Substitutions in an antibody Fv modelled against a POTRA domain-containing protein

A phenylalanine in the target's C-terminal loop is the most distinctive residue of this site, since the starting antibody surrounds it with ring-bearing side chains from each heavy-chain CDR. The rest of the site takes in a helix of mixed acidic and hydrophobic character and the neighbouring strands. The target is a POTRA domain-containing protein from a Verrucomicrobiota bacterium, and the sequence used may be only one domain of it.

Target: MKALGFLGLFFIMNGSPLFAGPLQFAGGDGSSIESAVIIRGAKNEGEGISAEHQYLSSHFGSWFLKRQALINKKGRFYDQMQITDKTGSDRLVYFDITEFFAK

Starting design: VH: EVQLVESGGGLVQPGGSLRLSCAASGFTFSDYHMVWVRQAPGKGLEWVAFIKFNGSKKYYADTMKGRFTISRDNSKNTLYLQMNSLRAEDTAVYYCTRNPLFQPTEAVWGQGTLVTVSS VL: DIQMTQSPSSLSASVGDRVTITCSASSSIILVYWYQQKPGKSPKPWIYRTSNLHSGVPSRFSGSGSGTDFTLTISSLQPEDFATYYCQHHYSYPSTFGQGTKVEIK

All structures and outcomes described here are computed, and none has been tested by experiment. Binder residues are labelled VH or VL and numbered sequentially along each chain, without an antibody numbering scheme. Each trial makes one substitution in the best design so far, called the reference, which is at first the starting design.

Trial 1. The binder is altered by VL p.Tyr91Trp, in CDR-L3, and its predicted grip on the target is thereby tightened. The tyrosine rests against target Gly46 in the helix. The tryptophan keeps this contact, extends to target Glu47, and forms a hydrogen bond between its own backbone and that of Gly46. Glycine has no side chain and leaves the helix surface open to a flat ring, so the broader indole probably covers more of that surface while settling the loop close enough for the backbones to pair. The substitution is carried forward into the reference.

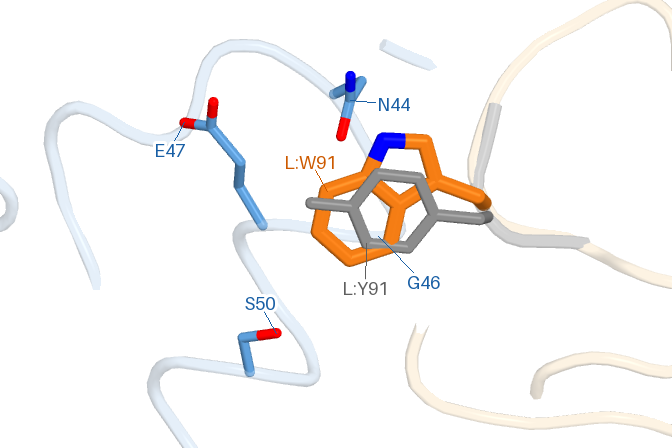
VL p.Tyr91Trp beside target Asn44, Gly46, Glu47 and Ser50, with the old side chain in gray, the new one in orange and the target's residues in blue. Each close-up shows one of several predicted models, with close polar atoms joined by dashes; the text goes by what most predictions agree on, which may be fewer bonds.

Trial 2. If VL p.Arg49Lys is made in CDR-L2, the binder is expected to bind the target worse. The arginine forms salt bridges with target Glu52 and Asp79 and lies against target Gln68, whereas the lysine touches only target Leu65. Nearby, VL Leu31 shifts from target Ile49 to His53, and VL Asn52 loses both its hydrogen bond and its packing with target Leu65. Positive charge alone is apparently insufficient: the longer reach and broad guanidinium group of arginine may be needed to engage the acids. The reference keeps arginine.

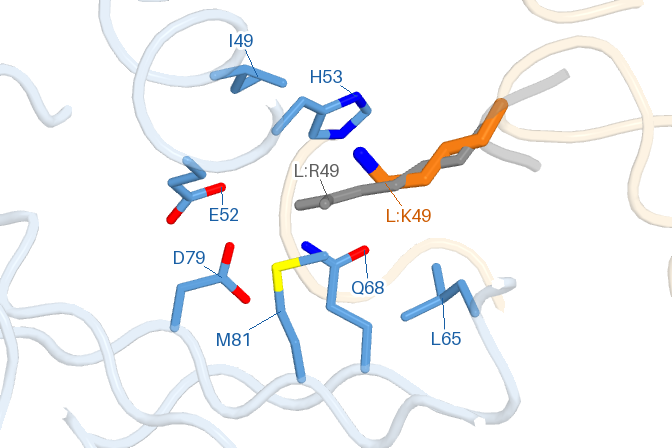
VL p.Arg49Lys with target Ile49, Glu52, His53, Leu65, Gln68, Asp79 and Met81.

Trial 3. The predicted effect of VL p.Tyr93Phe, in CDR-L3, on binding is detrimental. The tyrosine packs against target Glu45 and makes a hydrogen bond with it. The phenylalanine does neither and only grazes target Lys103, while VL Ile30 loses contact with target His53. The two side chains differ by just a hydroxyl, a good donor to a carboxylate, which suggests that this group holds the ring against the glutamate. Tyrosine is retained.

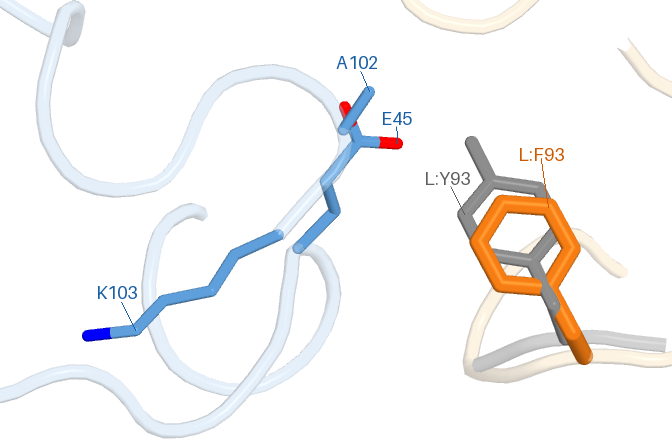
VL p.Tyr93Phe with target Glu45, Ala102 and Lys103.

Trial 4. With VH p.Asp31Glu, in CDR-H1, the modelled grip on the target is loosened. The aspartate makes a hydrogen bond with target Asn72 and packs against both that residue and target Phe77. The glutamate preserves the interactions with Asn72 but no longer touches Phe77. Since the charge and the hydrogen bond survive, the cost may lie in how the longer, more flexible side chain fits against these strands. The reference is unchanged.

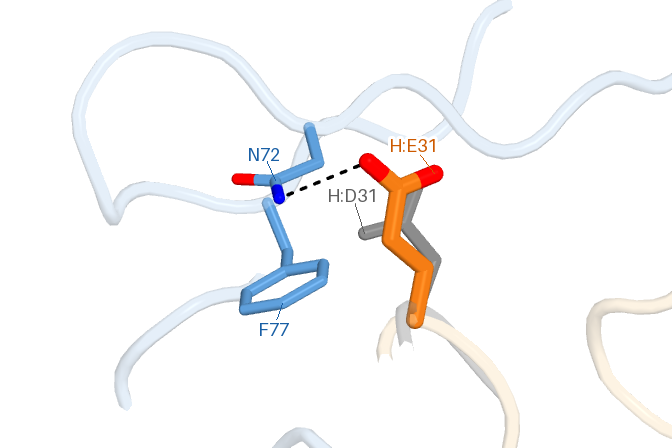
VH p.Asp31Glu with target Asn72 and Phe77.

Trial 5. If VL p.Leu31Asn is made in CDR-L1, binding is predicted to be weaker. The leucine packs against target Ile49, a hydrophobic residue of the helix, while the asparagine only brushes Ile49 and target His53. A new contact between VH Pro104 and target Gln68 does not make up the difference. A shorter side chain ending in a polar amide is probably a poor partner for the hydrocarbon surface of an isoleucine, and leucine stays.

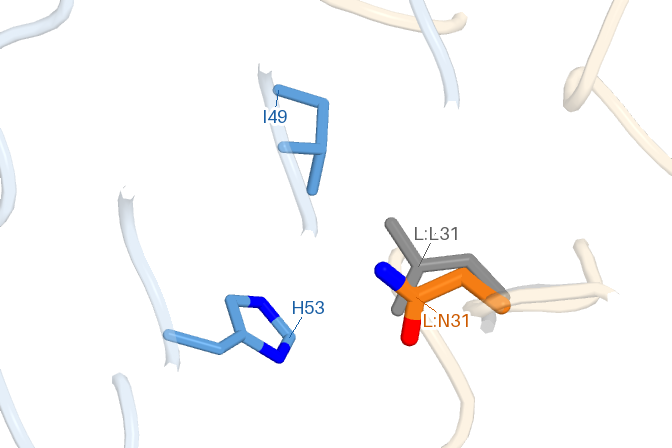
VL p.Leu31Asn with target Ile49 and His53.

Trial 6. The computed effect of VH p.Asp31Leu on binding is unfavorable. The leucine still lies against target Asn72, but it cannot make the aspartate's hydrogen bond, and the contact with target Phe77 is also lost. It thus appears to give up a polar interaction without finding any new surface to pack against. As glutamate keeps the hydrogen bond and also fares worse, that bond cannot be the whole account of this position. Aspartate remains in the reference.

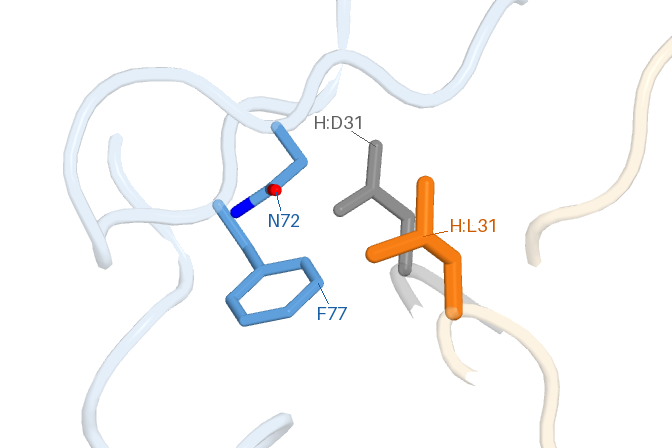
VH p.Asp31Leu with target Asn72 and Phe77.

Trial 7. The binder is altered by VH p.Phe102Arg, in CDR-H3, and its predicted grip is greatly loosened. The phenylalanine occupies a largely hydrophobic pocket formed by target Ile49, Leu70, Asp79, Ile97, Phe100 and Phe101. The arginine keeps Leu70, Phe101 and a backbone hydrogen bond to target Gln68, and it adds salt bridges with target Glu45 and Asp79, but it abandons Ile49, Ile97 and Phe100.

The surroundings also rearrange. VH Lys52 gains hydrogen bonds to the backbone of target Phe101 and Lys103, and VL Arg49 gains one to target Gln68, while VH His33 and VH Phe50 leave target Ala102 and VH Asp31 leaves target Phe77. The likely lesson is that new polar interactions cannot repay the loss of a ring that fills a nonpolar pocket. The substitution is discarded.

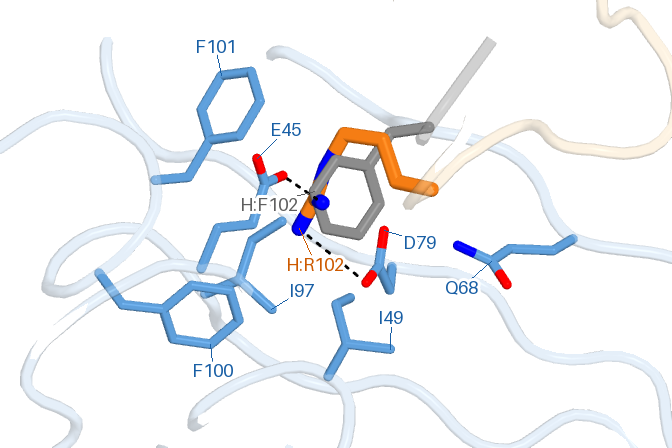
VH p.Phe102Arg with target Glu45, Ile49, Gln68, Asp79, Ile97, Phe100 and Phe101.

Trial 8. If VH p.His33Ile is made in CDR-H1, the binder is expected to bind far worse. The histidine packs against target Phe101 and Ala102 and makes a hydrogen bond to the backbone of Ala102; the isoleucine touches only target Glu45. VH Phe50 and VH Lys52 also lose Ala102, and VH Asp31 loses target Phe77. In the altered pose, VH Lys52 reaches target Glu45 and the backbone of target Lys103, and the backbone of VH Leu101 bonds to target Gln68. A compact ring capable of hydrogen bonding seems to hold the target's C-terminal loop in a way that a branched hydrocarbon cannot. Histidine is kept.

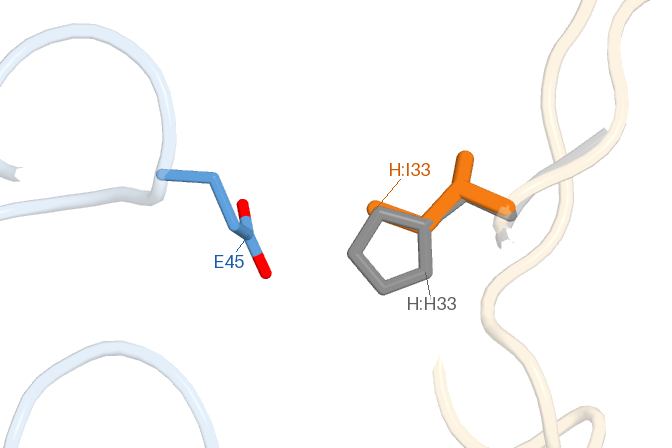
VH p.His33Ile with target Glu45, the old binder being laid onto the new pose.

Trial 9. The predicted effect of VH p.His33Tyr on binding is severely detrimental. The variant yields no reliable model of the complex, so nothing can be said about which contacts replace those of the histidine with target Phe101 and Ala102. Tyrosine is aromatic and can form hydrogen bonds, but it is larger and carries its donor much farther from the backbone. Taken with the isoleucine result, this tentatively suggests that both the size and the polar geometry of histidine matter. The reference stands.

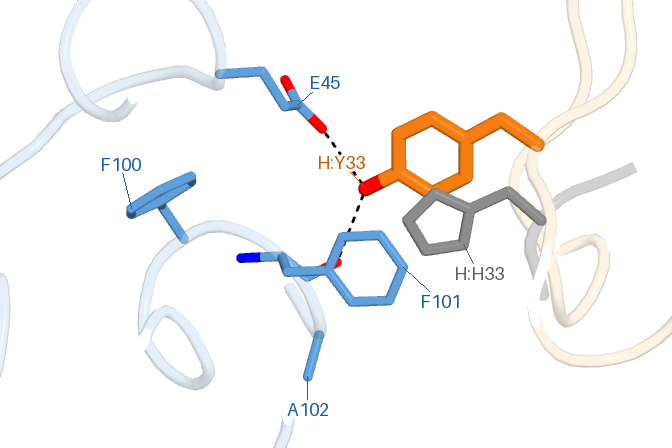
VH p.His33Tyr with target Glu45, Phe100, Phe101 and Ala102.

Trial 10. With VL p.Leu31Ser, the modelled grip on the target is much loosened. Where the leucine packs against target Ile49, the serine makes no persistent contact with the target. VL Arg49 also loses its packing on target Gln68, which VH Pro104 now touches. Serine is smaller than asparagine and costs more, consistent with a need for enough nonpolar bulk to reach the helix. Leucine is again retained.

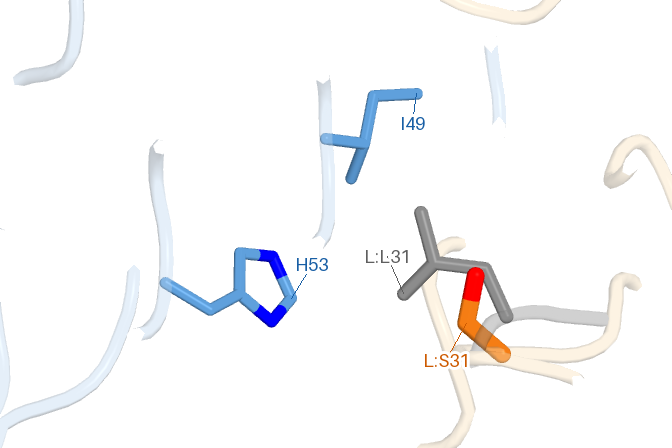
VL p.Leu31Ser with target Ile49 and His53.

Trial 11. If VL p.Asn52Val is made in CDR-L2, the binder is predicted to bind the target better. The asparagine packs against target Leu65 and makes a hydrogen bond to its backbone. The valine gives up that bond but packs against both Leu65 and target Lys66. The improvement comes even though VL Arg49 loses its salt bridge with target Glu52 and VH Asp31 loses contact with target Phe77, so neither interaction is indispensable. A compact nonpolar side chain plausibly fits well between the leucine and the aliphatic part of the lysine. This design, carrying VL p.Asn52Val + p.Tyr91Trp, becomes the reference.

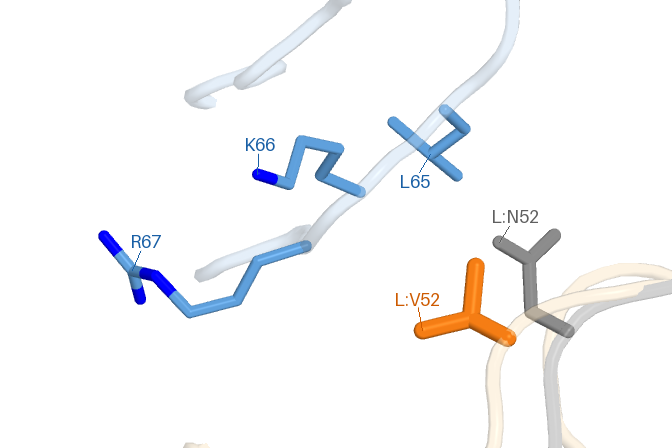
VL p.Asn52Val with target Leu65, Lys66 and Arg67.

Trial 12. The computed effect of VH p.Phe102Val on binding is detrimental. Of the pocket that surrounds the phenylalanine, the valine reaches only target Leu70 and Phe101, losing Ile49, Asp79, Ile97 and Phe100. The contact of VH Asp31 with target Phe77 and the salt bridge of VL Arg49 with target Glu52 both return, without rescuing the design. The loss is less severe than that seen with arginine against the earlier reference, which suggests that nonpolar character helps but the volume of the ring is also needed. Phenylalanine stays.

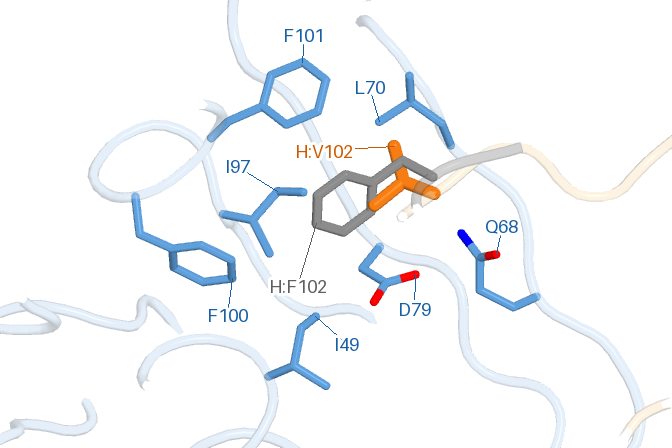
VH p.Phe102Val with target Ile49, Gln68, Leu70, Asp79, Ile97, Phe100 and Phe101.

Trial 13. The binder is altered by VL p.His90Lys, in CDR-L3, and its predicted grip is sharply loosened. The histidine makes only glancing contact with target Glu45 and Gly46, and the lysine has no lasting contact at all, so direct interactions do not explain so large a loss. The main changes are in the heavy chain, where VH His33, VH Phe50 and VH Lys52 all release target Ala102. Instead, VH His33 bonds to target Glu45, VH Lys52 bonds to the backbone of target Phe100, and VH Asp31 regains target Phe77. The histidine may support the arrangement of the neighbouring loops, and it remains in the reference.

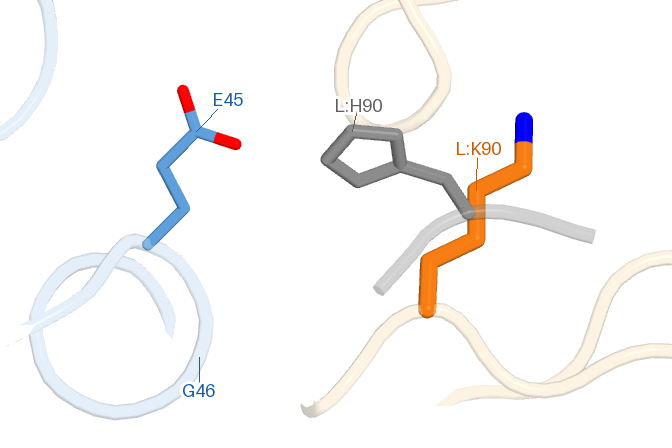
VL p.His90Lys with target Glu45 and Gly46.

Trial 14. If VL p.Val52Ile is made, the binder is expected to bind worse. The valine touches both target Leu65 and Lys66, whereas the isoleucine, although larger, touches only Leu65. The extra carbon may force the side chain into a less snug orientation. Asparagine likewise misses Lys66, so the advantage of valine seems to lie in its fit against both residues more than in hydrophobicity alone. Valine is kept.

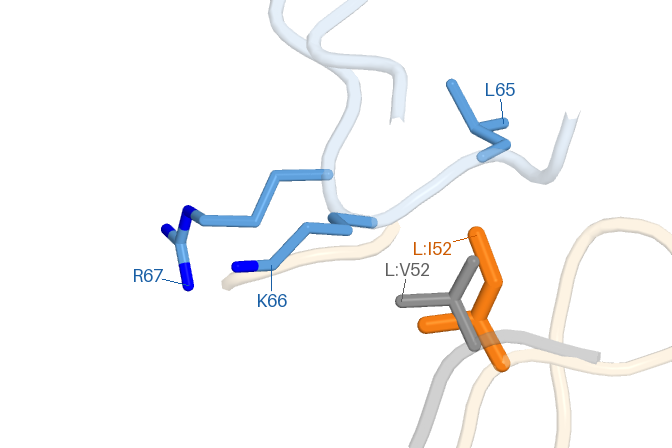
VL p.Val52Ile with target Leu65, Lys66 and Arg67.

Trial 15. The predicted effect of VH p.Asp31Met on binding is about neutral. In the present reference, the aspartate interacts only with target Asn72, by packing and a hydrogen bond. The methionine loses the bond but lies along target Leu70, Ile71 and Asn72. This wider packing, which neither glutamate nor leucine achieves, may roughly offset the lost polar interaction, although those variants are judged against an earlier reference. With no clear gain, the substitution is not carried forward.

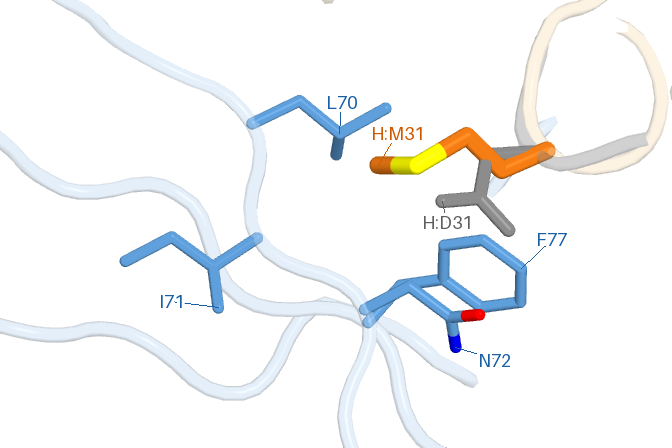
VH p.Asp31Met with target Leu70, Ile71, Asn72 and Phe77.

The best design overall is that of trial 11, with VL p.Asn52Val + p.Tyr91Trp and an unchanged VH. It is predicted to bind better than the starting design, and its interface is modelled with confidence.

Final design: VH: EVQLVESGGGLVQPGGSLRLSCAASGFTFSDYHMVWVRQAPGKGLEWVAFIKFNGSKKYYADTMKGRFTISRDNSKNTLYLQMNSLRAEDTAVYYCTRNPLFQPTEAVWGQGTLVTVSS VL: DIQMTQSPSSLSASVGDRVTITCSASSSIILVYWYQQKPGKSPKPWIYRTSVLHSGVPSRFSGSGSGTDFTLTISSLQPEDFATYYCQHHWSYPSTFGQGTKVEIK

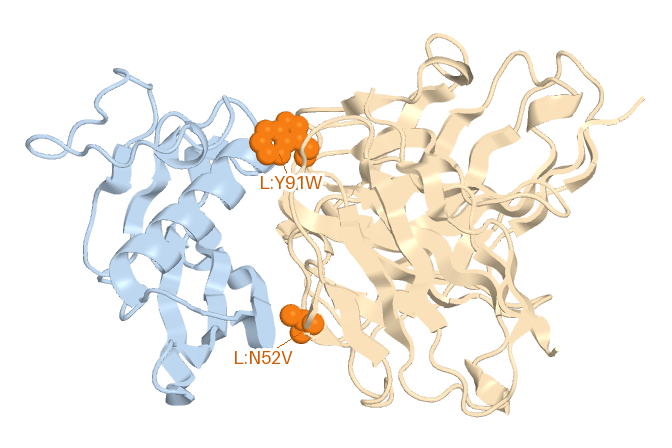
The whole final complex, with the target in pale blue, the binder in pale orange and the side chains that differ from the start as orange spheres.

For this target, the predictions favor an interface built on close packing. In the heavy chain, VH position 102 calls for a large nonpolar ring in the pocket lined by target Ile49, Leu70, Ile97, Phe100 and Phe101, and VH position 33 for histidine against target Phe101 and Ala102. VH position 31 accepts either aspartate, bonded to target Asn72, or methionine, packed along the strand, but fares worse with glutamate or leucine.

In the light chain, the predictions favor tryptophan at VL position 91 over target Gly46 and Glu47, and leucine at VL position 31 against target Ile49. They also favor a compact valine at VL position 52 against target Leu65 and Lys66. The preferred polar side chains are specific: arginine at VL position 49 for target Asp79, and tyrosine, with its hydroxyl, at VL position 93 for target Glu45. The changes to avoid are a charged or small residue in the hydrophobic pocket, a small polar residue facing target Ile49, and lysine in place of VL His90. Anything that draws the heavy chain off target Ala102 also warrants caution, since that shift repeatedly accompanies large predicted losses even when new hydrogen bonds or salt bridges appear.